Side-chain changes in a minibinder against an Hsp90 ATPase activator homologue

The starting design was an 85-residue helical minibinder that rested on its target through helices 3 and 4. The target was an Activator of Hsp90 ATPase homologue 1/2-like C-terminal domain-containing protein from Alphaproteobacteria.

Target sequence: MSQILNLNLEEFYPHPLERVWQALTDPAAISEWLMPCDFQPVVGHKFTIRGNATENWRGFTHCEVLTLEAPTLMEWLWESTDIEEPTRVSFELQSFQGGTKLSLRHTGTTTRKDIESLSSGWPQKLRQLKELLFNLEC

Starting design: MSKKRIEEIVDFLSEYSDFSREELREMVRELLGSEEFSEEDYELFMDELEETVKMMKKHGMLKEPEDLRKLIKQLVAWIKDKRNQ

Structure prediction before any mutation:
Amino acid sequence: MSQILNLNLEEFYPHPLERVWQALTDPAAISEWLMPCDFQPVVGHKFTIRGNATENWRGFTHCEVLTLEAPTLMEWLWESTDIEEPTRVSFELQSFQGGTKLSLRHTGTTTRKDIESLSSGWPQKLRQLKELLFNLEC
Amino acid sequence: MSKKRIEEIVDFLSEYSDFSREELREMVRELLGSEEFSEEDYELFMDELEETVKMMKKHGMLKEPEDLRKLIKQLVAWIKDKRNQ
């Protein structure tokens, strides 16, 4: 049964906007904070995020880079199921006093299980990005 | 900002930094004393402050009082931006 996905998250990073953008869009960094994948920062590039399947996730997600407006906006198509249309996730950065706000918006129509997986997963990944940024600063 | 909230912030910061309570209280009053946060905004501010300070401590990034001053200023600006959305 299809349900409306409308996930909106904000995370604050005490790092310059350009540093956060680099970590968001660097292929090696993405494999660290998100999951192993063959991402490249090129509009139209298709990539697959792979991991261990769970009750709520088949273990892989097909993605396509839709928008890449450095250093503030990146958007992907996101296909986690075999039976629903791809959803859309956006990452938007805004500078605040030398720190950075990240706004994640993930929208579309998908399954209840996919919504549950995304709603719990994205907050964890954004915290991993924060930890990665601190590790790089060392 | 209420005296209770100022002391809650000072209590947290004293647990996660080596700065004296007097030093922390002066900083918090200077940076937040005139701020009026709703309960929702205060909760958001505290959640983000706690998460970030803990991570800074873990990674050895809380070395000088200026590290906390910069963070608090950044968080105040962020909260005010959310209020205007």

Binder helix 3 lay along the target helix bearing R127, K130, E131, F134 and N135. Binder helix 4 covered the target strands carrying E10, F12, F96 and K101 and reached the loop at Q97. All structures and binding outcomes described here were computed, and none was measured. Every mutation was made in the binder, and each candidate was built from and compared with the current lead, initially the starting design.

1. The first candidate combined M56F, M61L and K73F. Both methionines had rested against target F134, M61 also met target E137, and K73 grazed target Q97. The predicted effect was strongly negative, and the candidate could not be placed reliably on the target. The flexible methionines may have fitted around F134 better than their replacements, although no single mutation could be blamed.

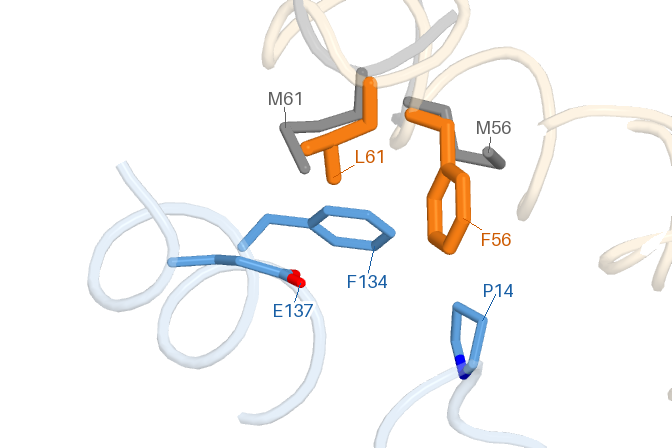
M61L and M56F near target P14, F134 and E137, with old side chains in gray, new ones in orange and target residues in blue. Each close-up shows one of several predicted models, with close polar atoms joined by dashes; the text counts only contacts that most of the models share.

2. E48R reversed the charge of a residue that formed a salt bridge with target K130, touched target F12 and lay near the similarly charged target E11. It was predicted to impair binding severely, and no dependable pose emerged. Facing K130 with another positive charge probably cost more than was gained by removing the repulsion from E11.

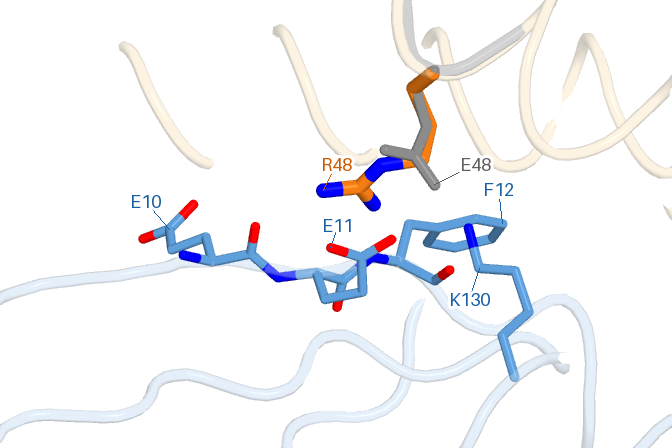
E48R with target E10, E11, F12 and K130.

3. E48V, L71V and D81R were made together. E48 had paired with target K130, L71 had brushed target F12 and P14, and D81 had contacted target F96 while pairing with target K101. The set was predicted to diminish binding and left the pose uncertain. Removing the acidic partners of both lysines was a plausible cause.

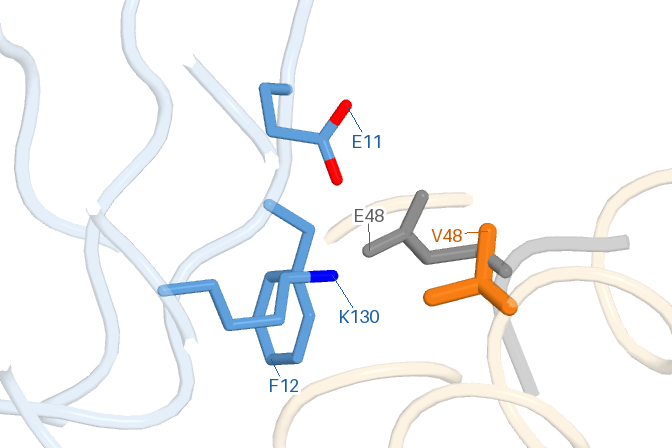
E48V with target E11, F12 and K130.

4. D81Y replaced the aspartate that lay against target F96 and formed a salt bridge with target K101. It was predicted to boost binding greatly, and the candidate became the current lead. Y81 contacted target E10, F96 and K101 and hydrogen-bonded to E10 and K101, while binder W78 gained contact with target E10 and E11. A ring that covered the strand surface and still offered a polar tip apparently outweighed the loss of salt bridges from binder positions 81 and 82.

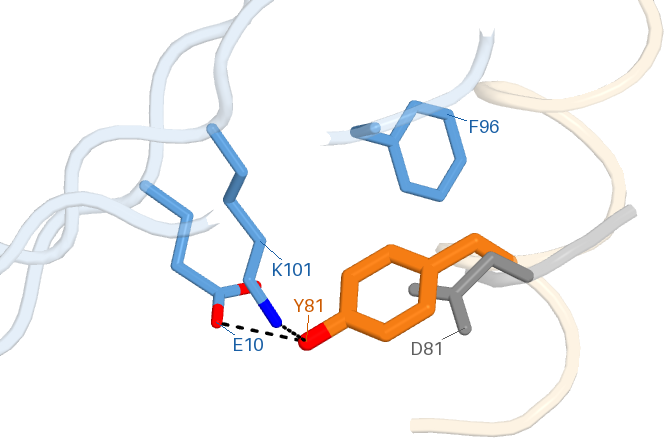
D81Y with target E10, F96 and K101.

5. The next candidate carried W78F and K82L. W78 had spanned target E10, E11, F12, F96 and K101, whereas K82 only skimmed E10. The pair was predicted to be very harmful. L82 settled against E10, but F78 no longer reached E10 or F96, and binder Y81 traded its hydrogen bonds to E10 and K101 for one to target Q94. This rearrangement around Y81 may have caused the decline.

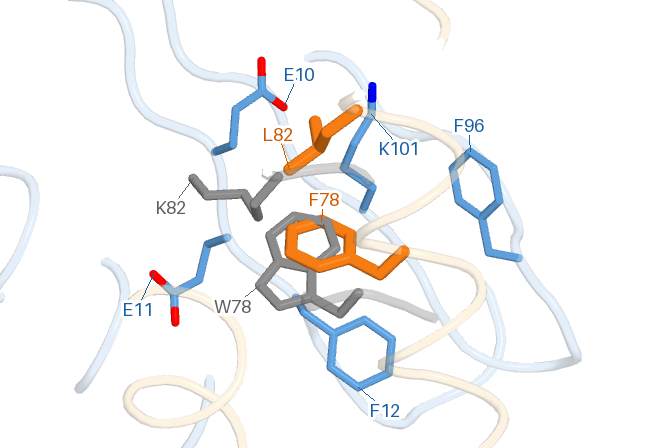
W78F and K82L with target E10, E11, F12, F96 and K101.

6. W78F was next joined by D41E and E51I. D41 had no stable target contact, E51 formed salt bridges with target R127 and K130, and W78 covered the strands around target F12. The combination was predicted to be neutral, and the current lead was retained. F78 kept the tryptophan's contacts this time, I51 leaned on R127, and binder K58 lost its salt bridge to target E131. The E51 salt bridges seemed dispensable, although opposing effects could have cancelled.

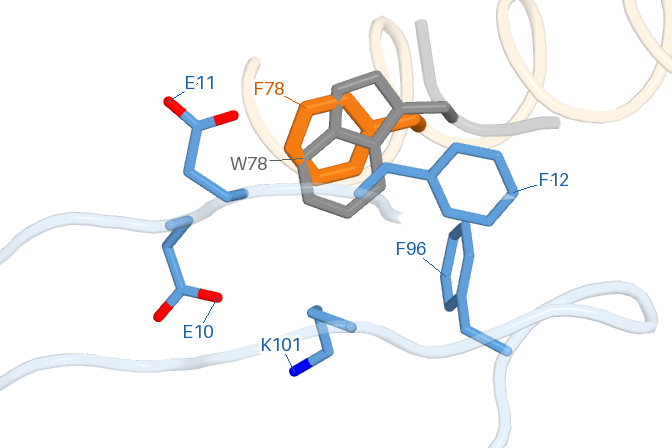
W78F with target E10, E11, F12, F96 and K101.

7. M46A, E51I and T52Y all altered helix 3. M46 made no lasting target contact, E51 paired with target R127 and K130, and T52 touched target F134. Together they were predicted to improve binding, and all were carried forward. Y52 hydrogen-bonded to the backbone of target F12 and fitted against target P14, K130 and F134, while I51 made only glancing contacts and A46 none. The tyrosine's reach from strand to helix was the likeliest explanation, but it was never tested alone.

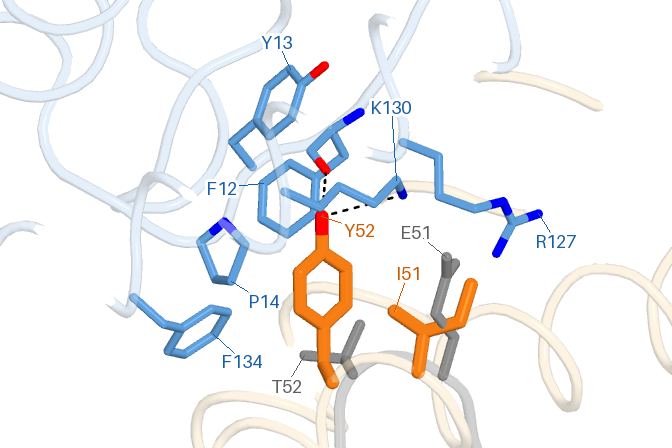
T52Y and E51I with target F12, Y13, P14, R127, K130 and F134.

8. K82L was tested by itself, replacing a lysine in marginal contact with target E10. It was predicted to be harmless but brought no gain, so it was not kept. L82 was equally peripheral, suggesting that the positive charge contributed little here.

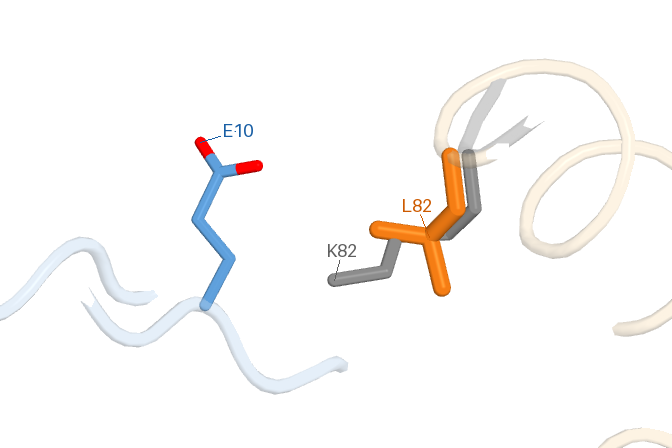
K82L with target E10.

9. L71P, K82Y and Q85K changed helix 4 and the tail beyond it. L71 had lightly touched target P14, and K82 and Q85 had grazed target E10. The predicted effect was large and negative. P71 lost contact, Y82 met target F96 and made a backbone hydrogen bond with target K101, and K85 brushed K101. Binder Y52 also lost its hydrogen bond to target F12. Proline may have distorted the helix and shifted the interface.

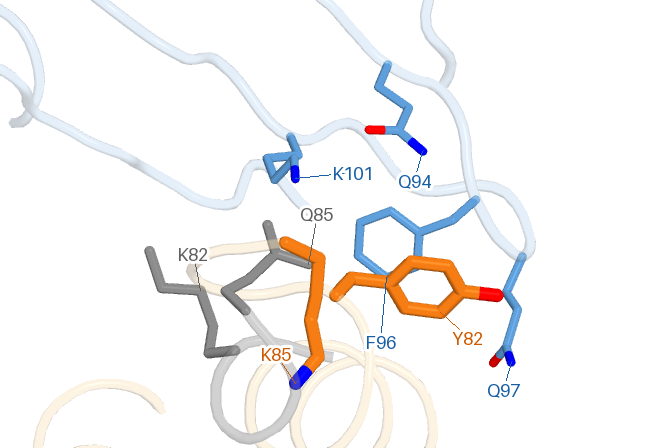
K82Y and Q85K with target Q94, F96, Q97 and K101.

10. This candidate combined I51P, M56H and Q74T. I51 had skimmed target R127 and K130, M56 had rested on target F134, and Q74 had touched target F12 and Q97 while hydrogen-bonding to the Q97 backbone. The mutations were predicted to be highly deleterious, and no credible pose was found. A proline within helix 3, a more polar neighbour for F134 and a shorter side chain at 74 could each have contributed.

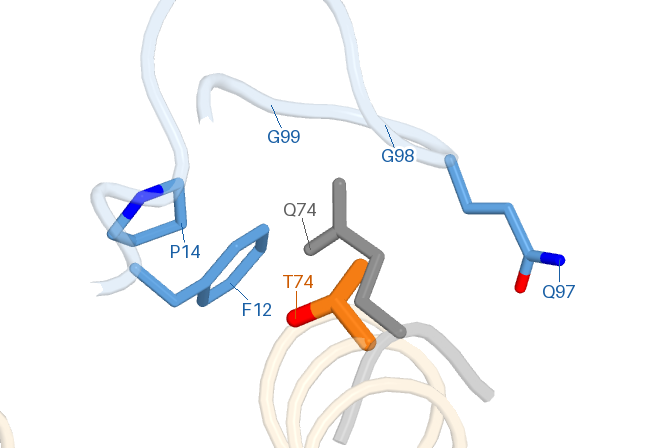
Q74T with target F12, P14, Q97, G98 and G99.

11. M55D, Q74F and Q85L were introduced together. M55 had lain against target E131 and F134, Q74 had bonded to the target Q97 backbone, and Q85 had been just within reach of target E10. The set was predicted to impair binding heavily, leaving the complex poorly defined. Aspartate would have put a negative charge beside E131 and an aromatic ring, and phenylalanine could not have supplied the glutamine's hydrogen bond.

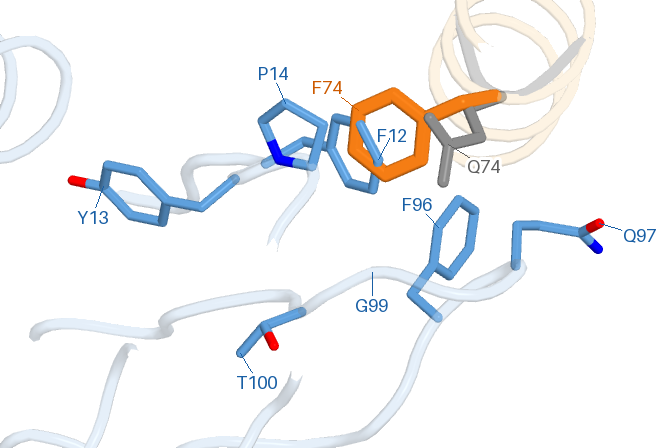
Q74F with target F12, P14, F96, Q97 and G99.

12. Q74R alone replaced the glutamine lying between target F12 and Q97. It was predicted to diminish binding. R74 hydrogen-bonded to the backbone of target P14 instead of Q97 and contacted P14 and target G98, while binder A77 lost touch with Q97. Glutamine's length and neutral amide appeared to suit this pocket better.

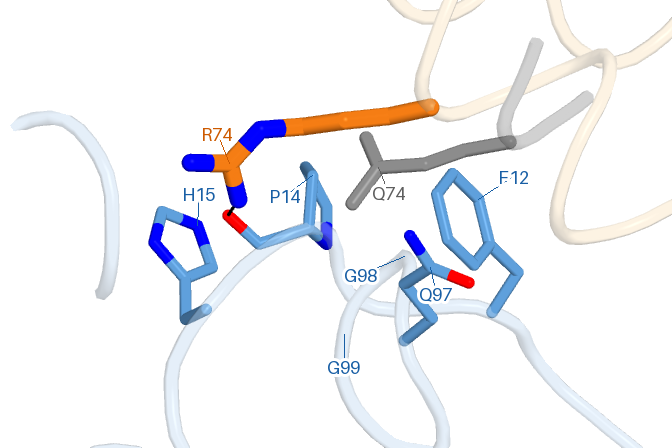
Q74R with target F12, P14, H15, Q97, G98 and G99.

13. M56W enlarged a residue in contact with target F134. The mutation was predicted to be markedly harmful. W56 still met F134, but binder H59 lost its hydrogen bond to target N135. The rigid ring may have fitted less well than methionine, though the contacts did not fully explain so large an effect.

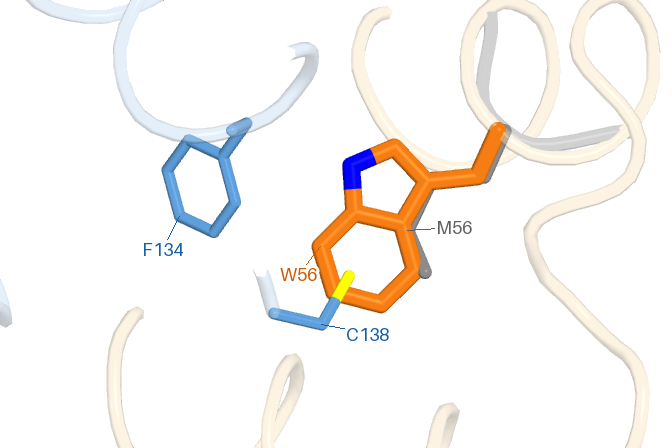
M56W with target F134 and C138.

14. H59N, Q74E and W78F spanned both interface helices. H59 had contacted target F134 and hydrogen-bonded to target N135, Q74 had bonded to the target Q97 backbone, and W78 had covered the strands. The predicted effect was sharply negative. F78 kept its contacts, but N59 scarcely reached its partners, and E74 stayed near Q97 without the hydrogen bond. Asparagine was probably too short, and a charged glutamate could not donate a hydrogen bond as glutamine did.

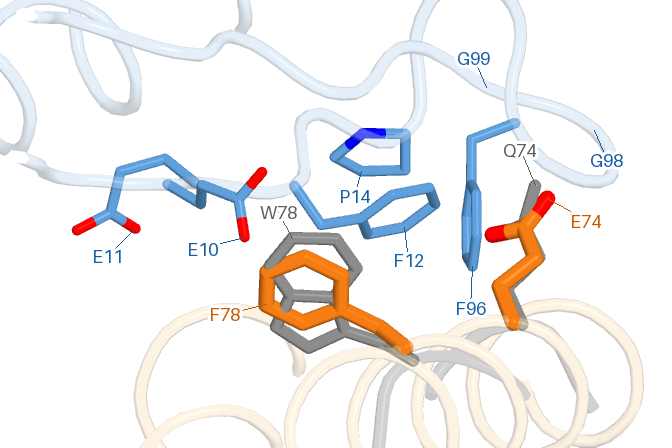
W78F and Q74E with target E10, E11, F12, P14, F96, G98 and G99.

15. M56L and Y81R replaced the methionine on target F134 and the tyrosine on target E10, F96 and K101. They were predicted to diminish binding greatly. L56 still touched F134, but R81 retained only F96, and binder H59 again lost its bond to target N135. Arginine probably suited the neighbourhood of K101 poorly, although leucine may have shared responsibility.

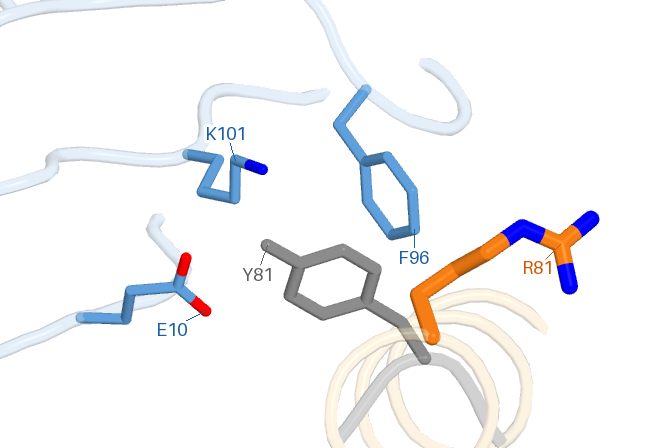
Y81R with target E10, F96 and K101.

16. Y16H, at a helix 1 position with no persistent target contact, accompanied W78F on the strand surface around target F12. The pair was predicted to be strongly deleterious. F78 preserved its contacts, H16 made none, and only the contact between binder Q74 and target Q97 was lost. These small changes did not account for the outcome, and an effect on the binder's own fold remained possible.

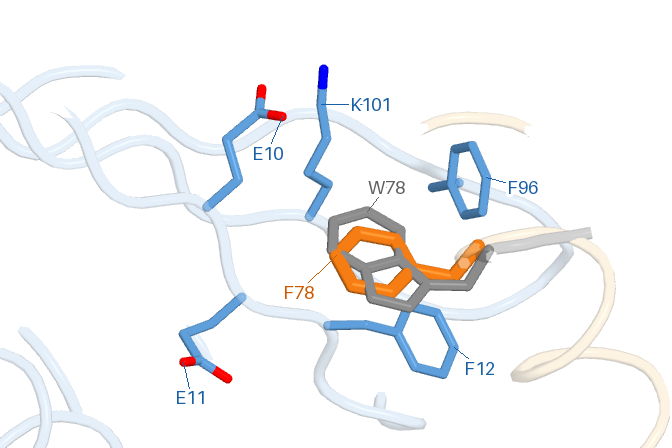
W78F with target E10, E11, F12, F96 and K101.

17. E48D shortened the acid that paired with target K130 near target E11, and L71I reshaped a residue at the edge of target P14. The pair was predicted to be beneficial, and this candidate became the current lead. D48 kept the salt bridge and remained near E11, while I71 sat more fully against P14. Binder D47 gained a salt bridge with target R127, and binder I51 closed on K130. A snugger fit seemed likely, but neither mutation could be credited separately.

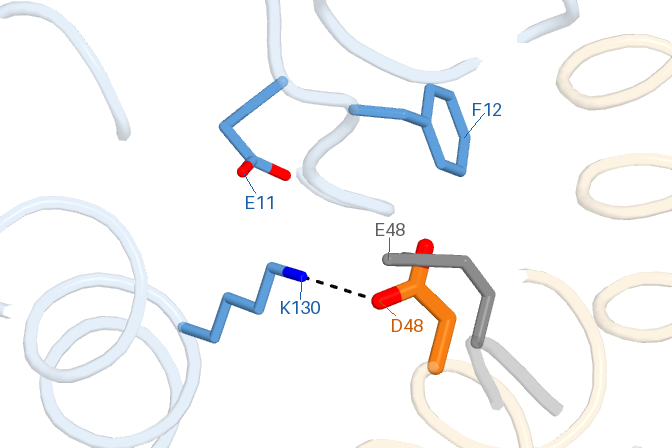
E48D with target E11, F12 and K130.

18. D47E, A77V and K82N came next. D47 had paired with target R127, A77 had contacted target F96 and Q97, and K82 now hydrogen-bonded to the target E10 backbone. The combination was predicted to impair binding. E47 and V77 kept their partners, but N82 lost the hydrogen bond and binder Y81 lost its close packing with E10. The bulkier valine or shorter asparagine may have loosened the seating of helix 4.

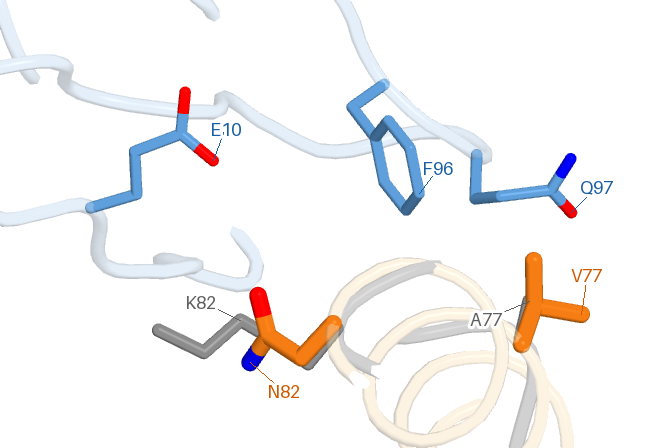
A77V and K82N with target E10, F96 and Q97.

19. L75W replaced a leucine resting on target F12, and Y81D removed the tyrosine bonded to target E10 and K101. The predicted effect was severely negative. W75 made no consistent target contact, and D81 regained its salt bridge with K101 but sat near the similarly charged E10. The salt bridge from binder D47 to target R127 also disappeared. The decline agreed with the earlier benefit of tyrosine at 81, although the large tryptophan may have added to it.

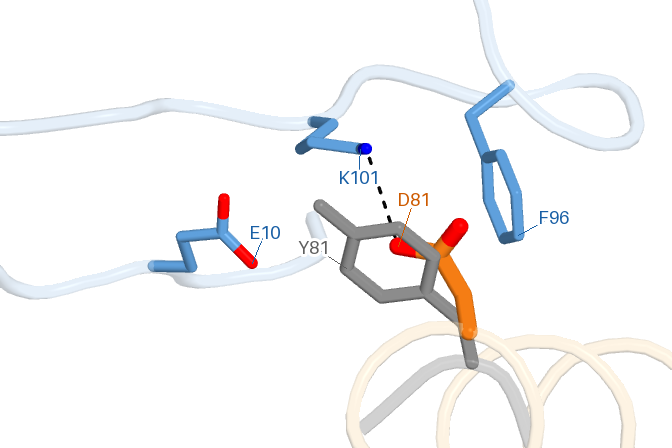
Y81D with target E10, F96 and K101.

Candidate 17 was the best design overall. It carried M46A, E48D, E51I, T52Y, L71I and D81Y, had a confidently modelled interface, and was predicted to bind far better than the starting design.

Final design: MSKKRIEEIVDFLSEYSDFSREELREMVRELLGSEEFSEEDYELFADDLEIYVKMMKKHGMLKEPEDLRKIIKQLVAWIKYKRNQ

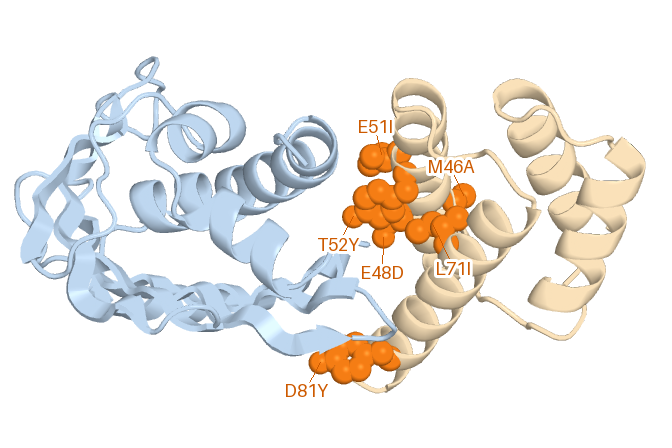
The final complex, with the target in pale blue, the binder in pale orange and side chains that differed from the start as orange spheres.

On the target's strands, the predictions favored aromatic side chains with polar groups. The clearest case was binder Y81, which covered target F96 and bonded to target E10 and K101. Binder W78 lay beside it, and phenylalanine there was tolerated in only one combination. Around target F12, P14 and Q97, the preferred set was a neutral hydrogen-bond donor at binder position 74, aliphatic residues at 71 and 75, and alanine at 77.

On the target's helix, the predictions favored binder acids at 47 and 48 facing R127 and K130, methionines at 55, 56 and 61 around F134, and histidine at 59 reaching N135. Binder Y52 linked this patch to the target F12 backbone, and position 51 needed no charge. Several of these preferences rested on grouped mutations and were therefore tentative. The predictions argued against arginine at binder positions 48 and 74 and tryptophan at 56 and, less directly, against prolines in the interface helices or a charged residue at 55 or 81.